# Trial mutations in a minibinder for tryptophan synthase alpha chain

Target, tryptophan synthase alpha chain: MTRIESTFEILKAQNKKALIPYVMAGDPNPSNFVGLLHDLVKHGADMIEVGLPFSDPMADGPTVALAGERALAAGTSTRDALKMVAEFRQQDTQTPIILMGYLNPVEIIGYDNFVALCEQSGVDGILMVDLPPAEAGSFTQHLTEHSMNEIFLLSPTTLPERREQVLTHCGGYIYYVSLKGVTGSATLDTDDVATQVQAIKAETDLPVCVGFGIRDAASAKAIGAHADGIIVGSALVQNFADIDGNDATAVAHAQQKIMAKMTELREALDSLSVSSNG

Starting binder, a 66-residue minibinder: GLTREEVLRRLRELLNRKGYDDDVYMALRQDTAGMSVEEMIDFIYEAFERYMQDPEAREELYRLLQ

Structure prediction before any mutation:
Amino acid sequence: MTRIESTFEILKAQNKKALIPYVMAGDPNPSNFVGLLHDLVKHGADMIEVGLPFSDPMADGPTVALAGERALAAGTSTRDALKMVAEFRQQDTQTPIILMGYLNPVEIIGYDNFVALCEQSGVDGILMVDLPPAEAGSFTQHLTEHSMNEIFLLSPTTLPERREQVLTHCGGYIYYVSLKGVTGSATLDTDDVATQVQAIKAETDLPVCVGFGIRDAASAKAIGAHADGIIVGSALVQNFADIDGNDATAVAHAQQKIMAKMTELREALDSLSVSSNG
Amino acid sequence: GLTREEVLRRLRELLNRKGYDDDVYMALRQDTAGMSVEEMIDFIYEAFERYMQDPEAREELYRLLQ
């Protein structure tokens, strides 16, 4: 049982929704990053997705790509990211860490070497954005042997055969992305999410977490009501935009904004479970 | 001839201009992993038309891929 699986069991027993922040390793600088991870946990993260910075400008959407550019400019490599996770593990042995990565850097390291480094560093899951599910079987098996989950995305456009392959290999949780509707809406834009999450849960026992347009308490409540958790990336990492990563005061101020957002989202999600106790 | 790289670049630019979340790009990139460029383009057009219900964005993408 991975830390990811154990965490969802605890959350389910408590009738709580997962809060999963995404941050880019080494953004805005490597020296700040381990402290950032600890602060995220203190402000309500149940697990953390850690992006591996990659020089391909097409790897991520625009907000996350800029986060990667800042991390690369600060000198962060894939191996540096793993060292930072290992440093985090010196004080936190419970909070799951999921890496979001791409095939090219992993192939350069070698798949066997990469999985060994992840295990030694205390990584619990890996999402390989550009790995076709049809080709994932040997990688999935290798991760499972090392007590790690392979995480996949599903969306409304995922073709039936690809969906079946995803559900065969996916562990820990499903990363669901709605392609439909306006981001940040608290109302009817969530009906499709509810329908699609229910359809997924009919085919798997995995928790379903939604990474769609979460910006504030209203969107967190609207989406979180229909899911096992929420994944938040752009709303957090954009706070490092346009600051000097070497200016400790500017970095601390940006981090305070991120933690205020985390507290807002944590409280919103927790409000969903209060009425069930009454 | 467009390459997968060029299609993804133009898709990303369009999604950003239209205000779509970063996760939308990530999902479409993952769903097209392993496809030929022709299959990928057809898939993305269908995604805009059928699932995202944004025919204006589909038409704009068509022009960008010329």

The structures and every effect on binding described here are computed, and are best read as reasonable guesses from a prediction model, since nothing was measured.

1. Trial 1 makes the mutation p.Tyr51Trp in the binder's helix 3. It scores level with the incumbent, here the starting design, which therefore stays. Tyr51 lies against the target's Pro156 and Thr157, and Trp51 covers the same two residues. The likely reason for the tie is that one large aromatic ring replaces another, leaving the contact much as it was.

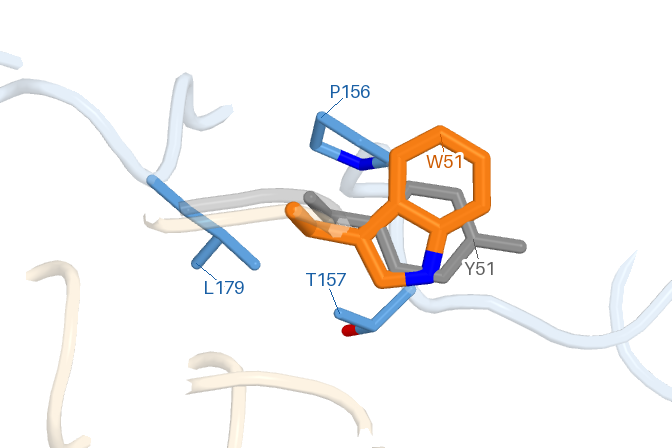
p.Tyr51Trp beside target residues Pro156, Thr157 and Leu179, with the old side chain gray, the new one orange and the target blue. Here and below, any dashes link polar atoms that lie close in one sampled model; the description keeps to bonds found in a majority of the models.

2. Trial 2 combines p.Asn16Arg, in helix 1, with p.Tyr51His, in helix 3. Predicted binding is about the same, and the incumbent is kept. Asn16 touches the target's Pro62, and so does Arg16; His51 still rests on the target's Pro156 and Thr157, as Tyr51 does. Both contacts survive, which fits the result, but a paired trial cannot exclude two small effects that cancel.

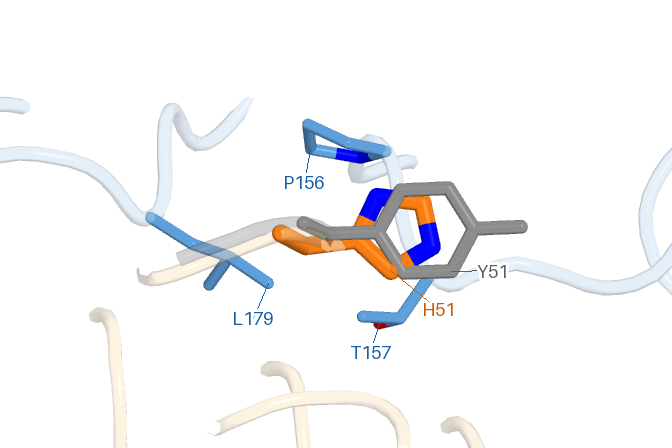
p.Tyr51His beside target residues Pro156, Thr157 and Leu179.

3. In trial 3 the mutation is p.Arg29Gln, in helix 2. It is predicted to strengthen binding and becomes the incumbent. The contacts do not explain why. Arg29 forms a salt bridge with the target's Asp130 and a hydrogen bond to the backbone of its Ala59, whereas Gln29 is modelled only touching Ala59. A backbone hydrogen bond appears between the binder's Gly19 and the target's Thr183, but the same bond appears in trial 1 without any gain. A salt bridge in a model is evidently no guarantee of a better score.

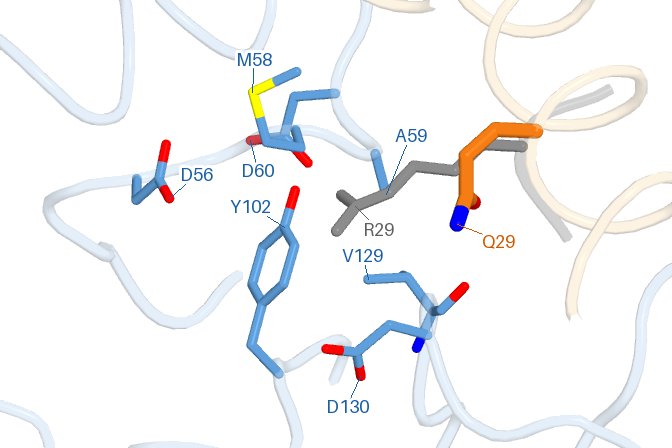
p.Arg29Gln near target residues Ala59 and Asp130, with Met58 and Val129 close by.

4. Trial 4 joins p.Asp21Glu, in the loop before helix 2, to p.Phe43His, in helix 3. The pair scores above the incumbent and replaces it. Asp21 bonds to the backbone of the target's Gly213 and lies against Phe212; Glu21 keeps only the Phe212 contact. His43 touches the target's Thr157 and Leu159, just as Phe43 does. Histidine is more polar than phenylalanine and may sit more easily at a partly polar spot, but the two mutations are never separated, so neither can be given the credit.

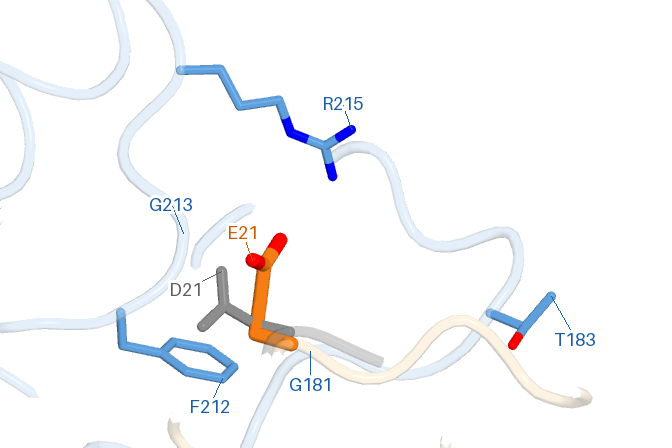
p.Asp21Glu near target residues Phe212 and Gly213.

5. Trial 5 tests p.Asp54Phe, in a loop at the edge of the interface. Predicted affinity decreases, and the incumbent remains. Asp54 has only a marginal contact with the target's Val182, and Phe54 settles against nothing on the target. A large hydrophobic ring without a partner is probably a poor exchange for a charged residue that water solvates well.

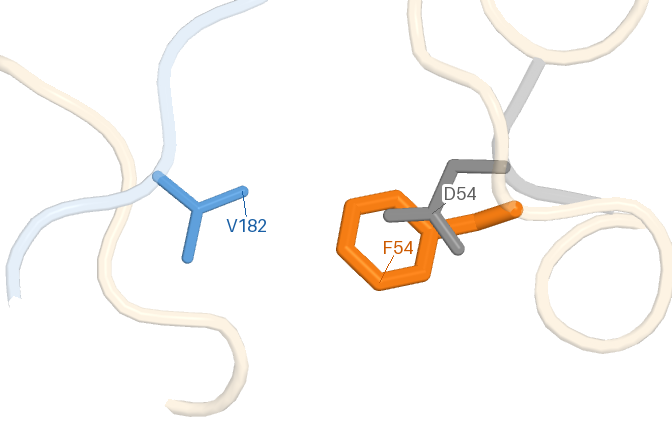
p.Asp54Phe near target residue Val182.

6. Trial 6 introduces p.Ala47Leu in helix 3. It scores below the incumbent, which stays. Ala47 touches the target's Thr157; Leu47 touches Thr157 and also reaches Leu179. More hydrophobic contact does not help here, perhaps because the larger side chain crowds a close helix-to-target fit. In keeping with a shift, side-chain hydrogen bonds from the binder's Arg12, Tyr25 and Gln29 to the backbone of the target's Pro57, Met58 and Ala59 disappear.

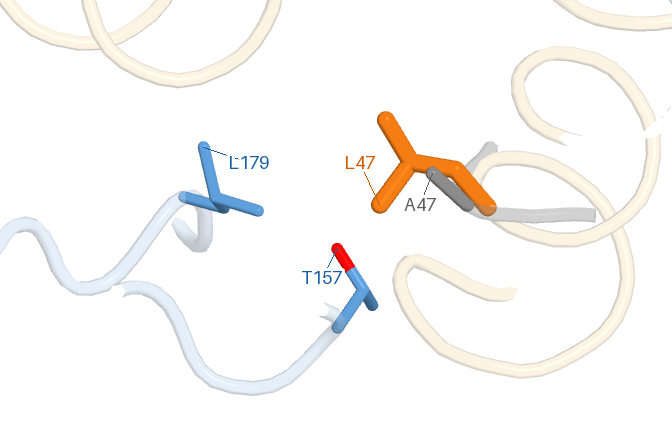
p.Ala47Leu against target residues Thr157 and Leu179.

7. Trial 7 makes p.Asp22Glu, near the start of helix 2. The prediction barely distinguishes it from the incumbent, which is retained. Asp22 bonds through its side chain to the backbone of the target's Thr63 and Val64. Glu22 keeps both bonds, adds one to the backbone of Gly61 and touches Ser234. The shared negative charge plausibly accounts for the tie, with the longer side chain still able to reach the same polar groups.

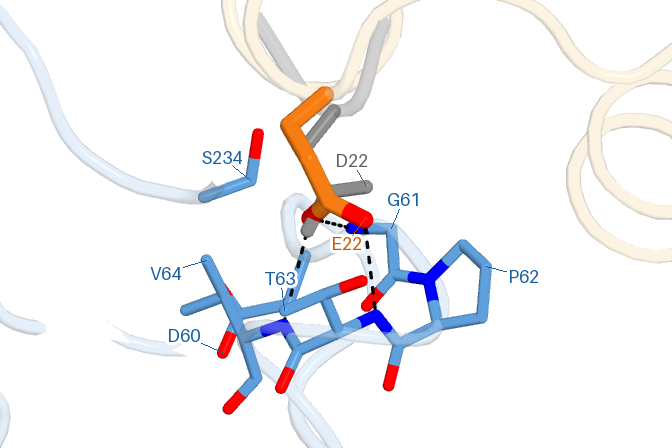
p.Asp22Glu among target residues Gly61, Thr63, Val64 and Ser234.

8. Trial 8 returns to position 51 with p.Tyr51Arg. This time predicted binding is weaker, and the incumbent stands. In the current model Tyr51 touches the target's Pro156, Thr157, Leu179 and Lys180 and hydrogen-bonds to Asp192. Arg51 keeps Pro156 and Thr157 and gains a bond to the backbone of Pro156, but loses the other three partners. The missing aromatic ring is a reasonable explanation, since tryptophan and, in a paired trial, histidine hold level here; a positive charge near Lys180 may add to the cost.

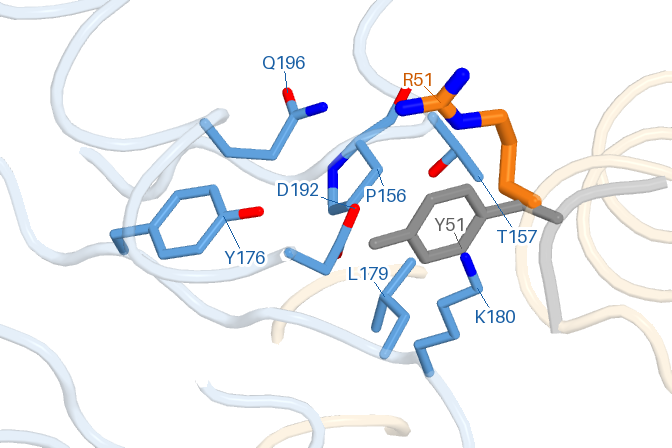
p.Tyr51Arg near target residues Pro156, Thr157, Leu179, Lys180 and Asp192.

9. Trial 9 makes p.Gln29His in helix 2. Its score matches the incumbent's, so nothing is carried forward. Gln29 bonds to the backbone of the target's Ala59 and touches Val129; His29 instead lies against Met58, Ala59 and Asp130. Both side chains are polar and of moderate size, which may be why one set of contacts substitutes for the other.

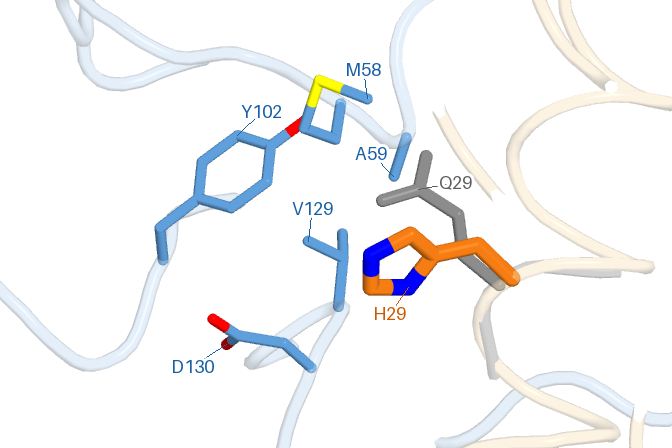
p.Gln29His near target residues Met58, Ala59, Val129 and Asp130.

10. Trial 10 places a proline in helix 1 with p.Arg9Pro. Predicted affinity is essentially unchanged, and the incumbent stays. Arg9 and Pro9 both touch the target's Met58, so the arginine's charge seems to matter little to this contact. Proline usually disfavors the interior of a helix, so the tie says more about the interface than about whether the binder would fold equally well.

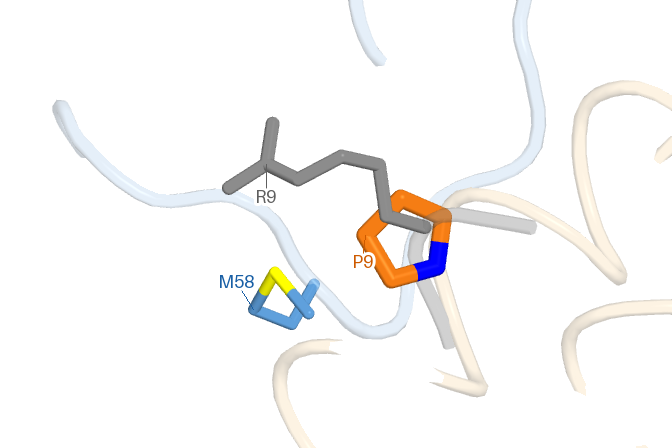
p.Arg9Pro beside target residue Met58.

11. Trial 11 makes p.Ala33Leu, in the loop after helix 2. The mutant scores above the incumbent and takes its place. Ala33 touches the target's Asp130 and Pro132, and its backbone hydrogen-bonds to Arg162. Leu33 keeps the two side-chain contacts while the backbone bond is no longer seen. The larger nonpolar side chain probably offers Pro132 a better hydrophobic partner, enough to outweigh that loss in the prediction.

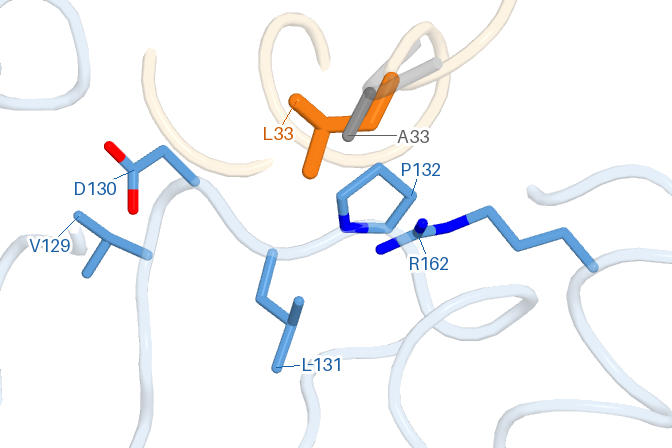
p.Ala33Leu near target residues Asp130, Pro132 and Arg162.

12. Trial 12 makes p.Asn16Gln in helix 1. It comes out level, and the incumbent is kept. Asn16 and Gln16 both touch the target's Pro62. One extra methylene group in an otherwise similar polar side chain appears to change little at this contact.

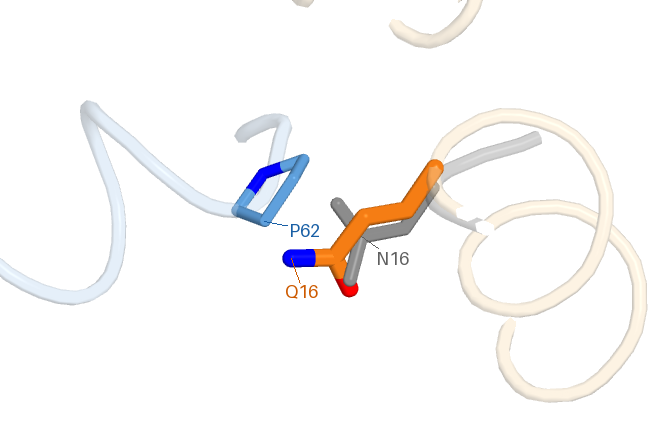
p.Asn16Gln beside target residue Pro62.

13. Trial 13 tests p.Asn16Arg alone, where trial 2 has it alongside a second mutation. Again there is no clear difference, and the incumbent remains. Arg16 keeps the contact with the target's Pro62. Proline offers no charge for arginine to pair with, which may explain why the added positive charge earns nothing.

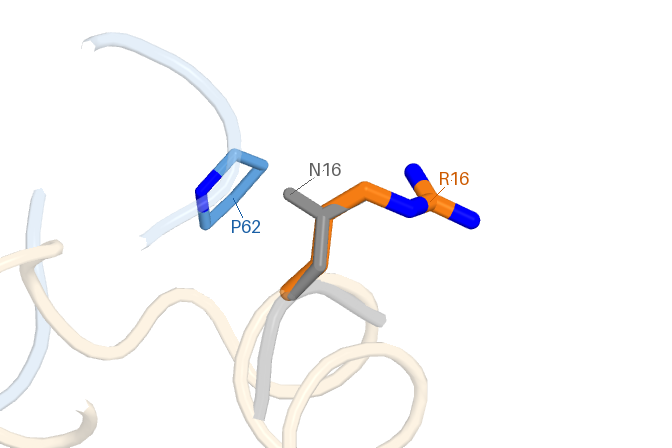
p.Asn16Arg beside target residue Pro62.

14. Trial 14 makes p.Asp23Phe in helix 2. It is predicted to weaken binding, so the incumbent stays. Asp23 hydrogen-bonds to the target's Tyr175 and touches Val177 and Gly211. Phe23 touches all three but cannot make the hydrogen bond. Losing that polar partner likely costs more than the added aromatic surface returns.

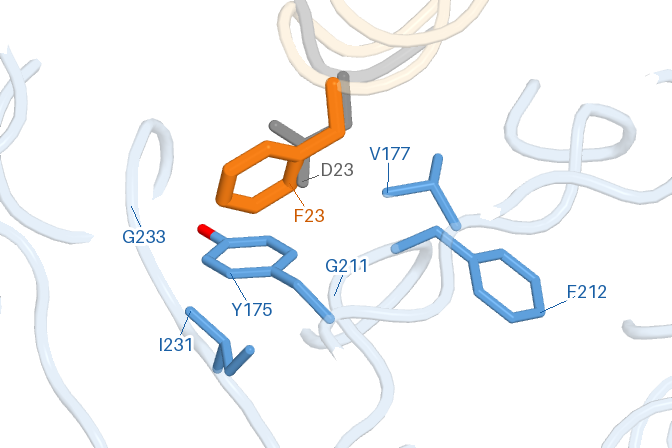
p.Asp23Phe near target residues Tyr175, Val177 and Gly211.

15. Trial 15 makes p.Asp22His, at the position trial 7 also changes. The mutant scores below the incumbent, which is retained. Asp22 bonds to the side chain of the target's Thr63 and to the backbone of Thr63 and Val64. His22 loses all of these and gains one hydrogen bond to Ser234. Glutamate holds level here, so the carboxylate is probably the feature that matters.

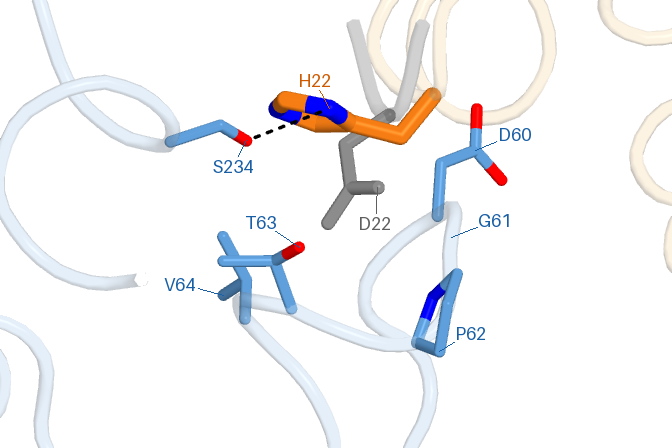
p.Asp22His near target residues Gly61, Thr63, Val64 and Ser234.

The overall best design is the incumbent from trial 11, carrying p.Asp21Glu + p.Arg29Gln + p.Ala33Leu + p.Phe43His. Its predicted binding is far stronger than that of the starting design.

Final binder: GLTREEVLRRLRELLNRKGYEDDVYMALQQDTLGMSVEEMIDHIYEAFERYMQDPEAREELYRLLQ

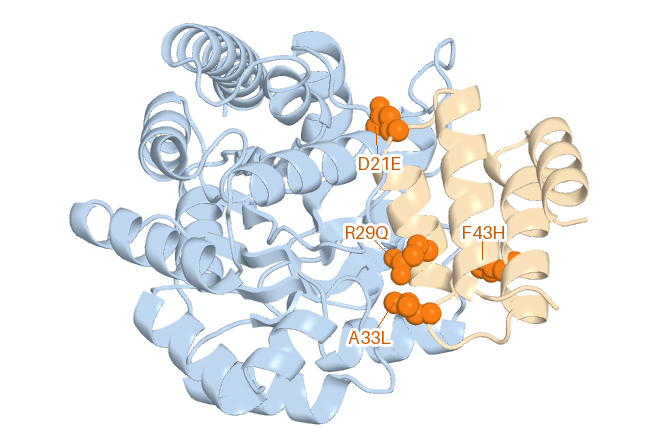
The whole final complex, with the target pale blue, the binder pale orange and the four changed side chains as orange spheres.

## What this target wants from a binder

The predictions favor a binder whose helix 2 presents acids to the target's polar groups. Position 22 calls for a carboxylate facing Thr63 and Val64: aspartate and glutamate tie, while histidine falls behind. Position 23 favors aspartate, which bonds to Tyr175, over phenylalanine. At position 29, neutral glutamine outscores arginine and histidine equals glutamine, though the contacts leave the reason open.

Around these, fit matters more than bulk. Position 33 gains from leucine beside Pro132, yet position 47 prefers small alanine against Thr157. Position 51 favors an aromatic ring over Pro156 and Thr157, and arginine is best avoided. Histidine at 43 and glutamate at 21 arrive together in a better design, so their separate value is unknown.

Positions 9 and 16 are tolerant, at least of the changes tried. At the margin, position 54 is better left as aspartate than given an unpartnered phenylalanine. Other contacts, such as Tyr25 with Met58 and Asp31 with Thr158, look substantial in the final model but were never mutated, so their importance remains untested.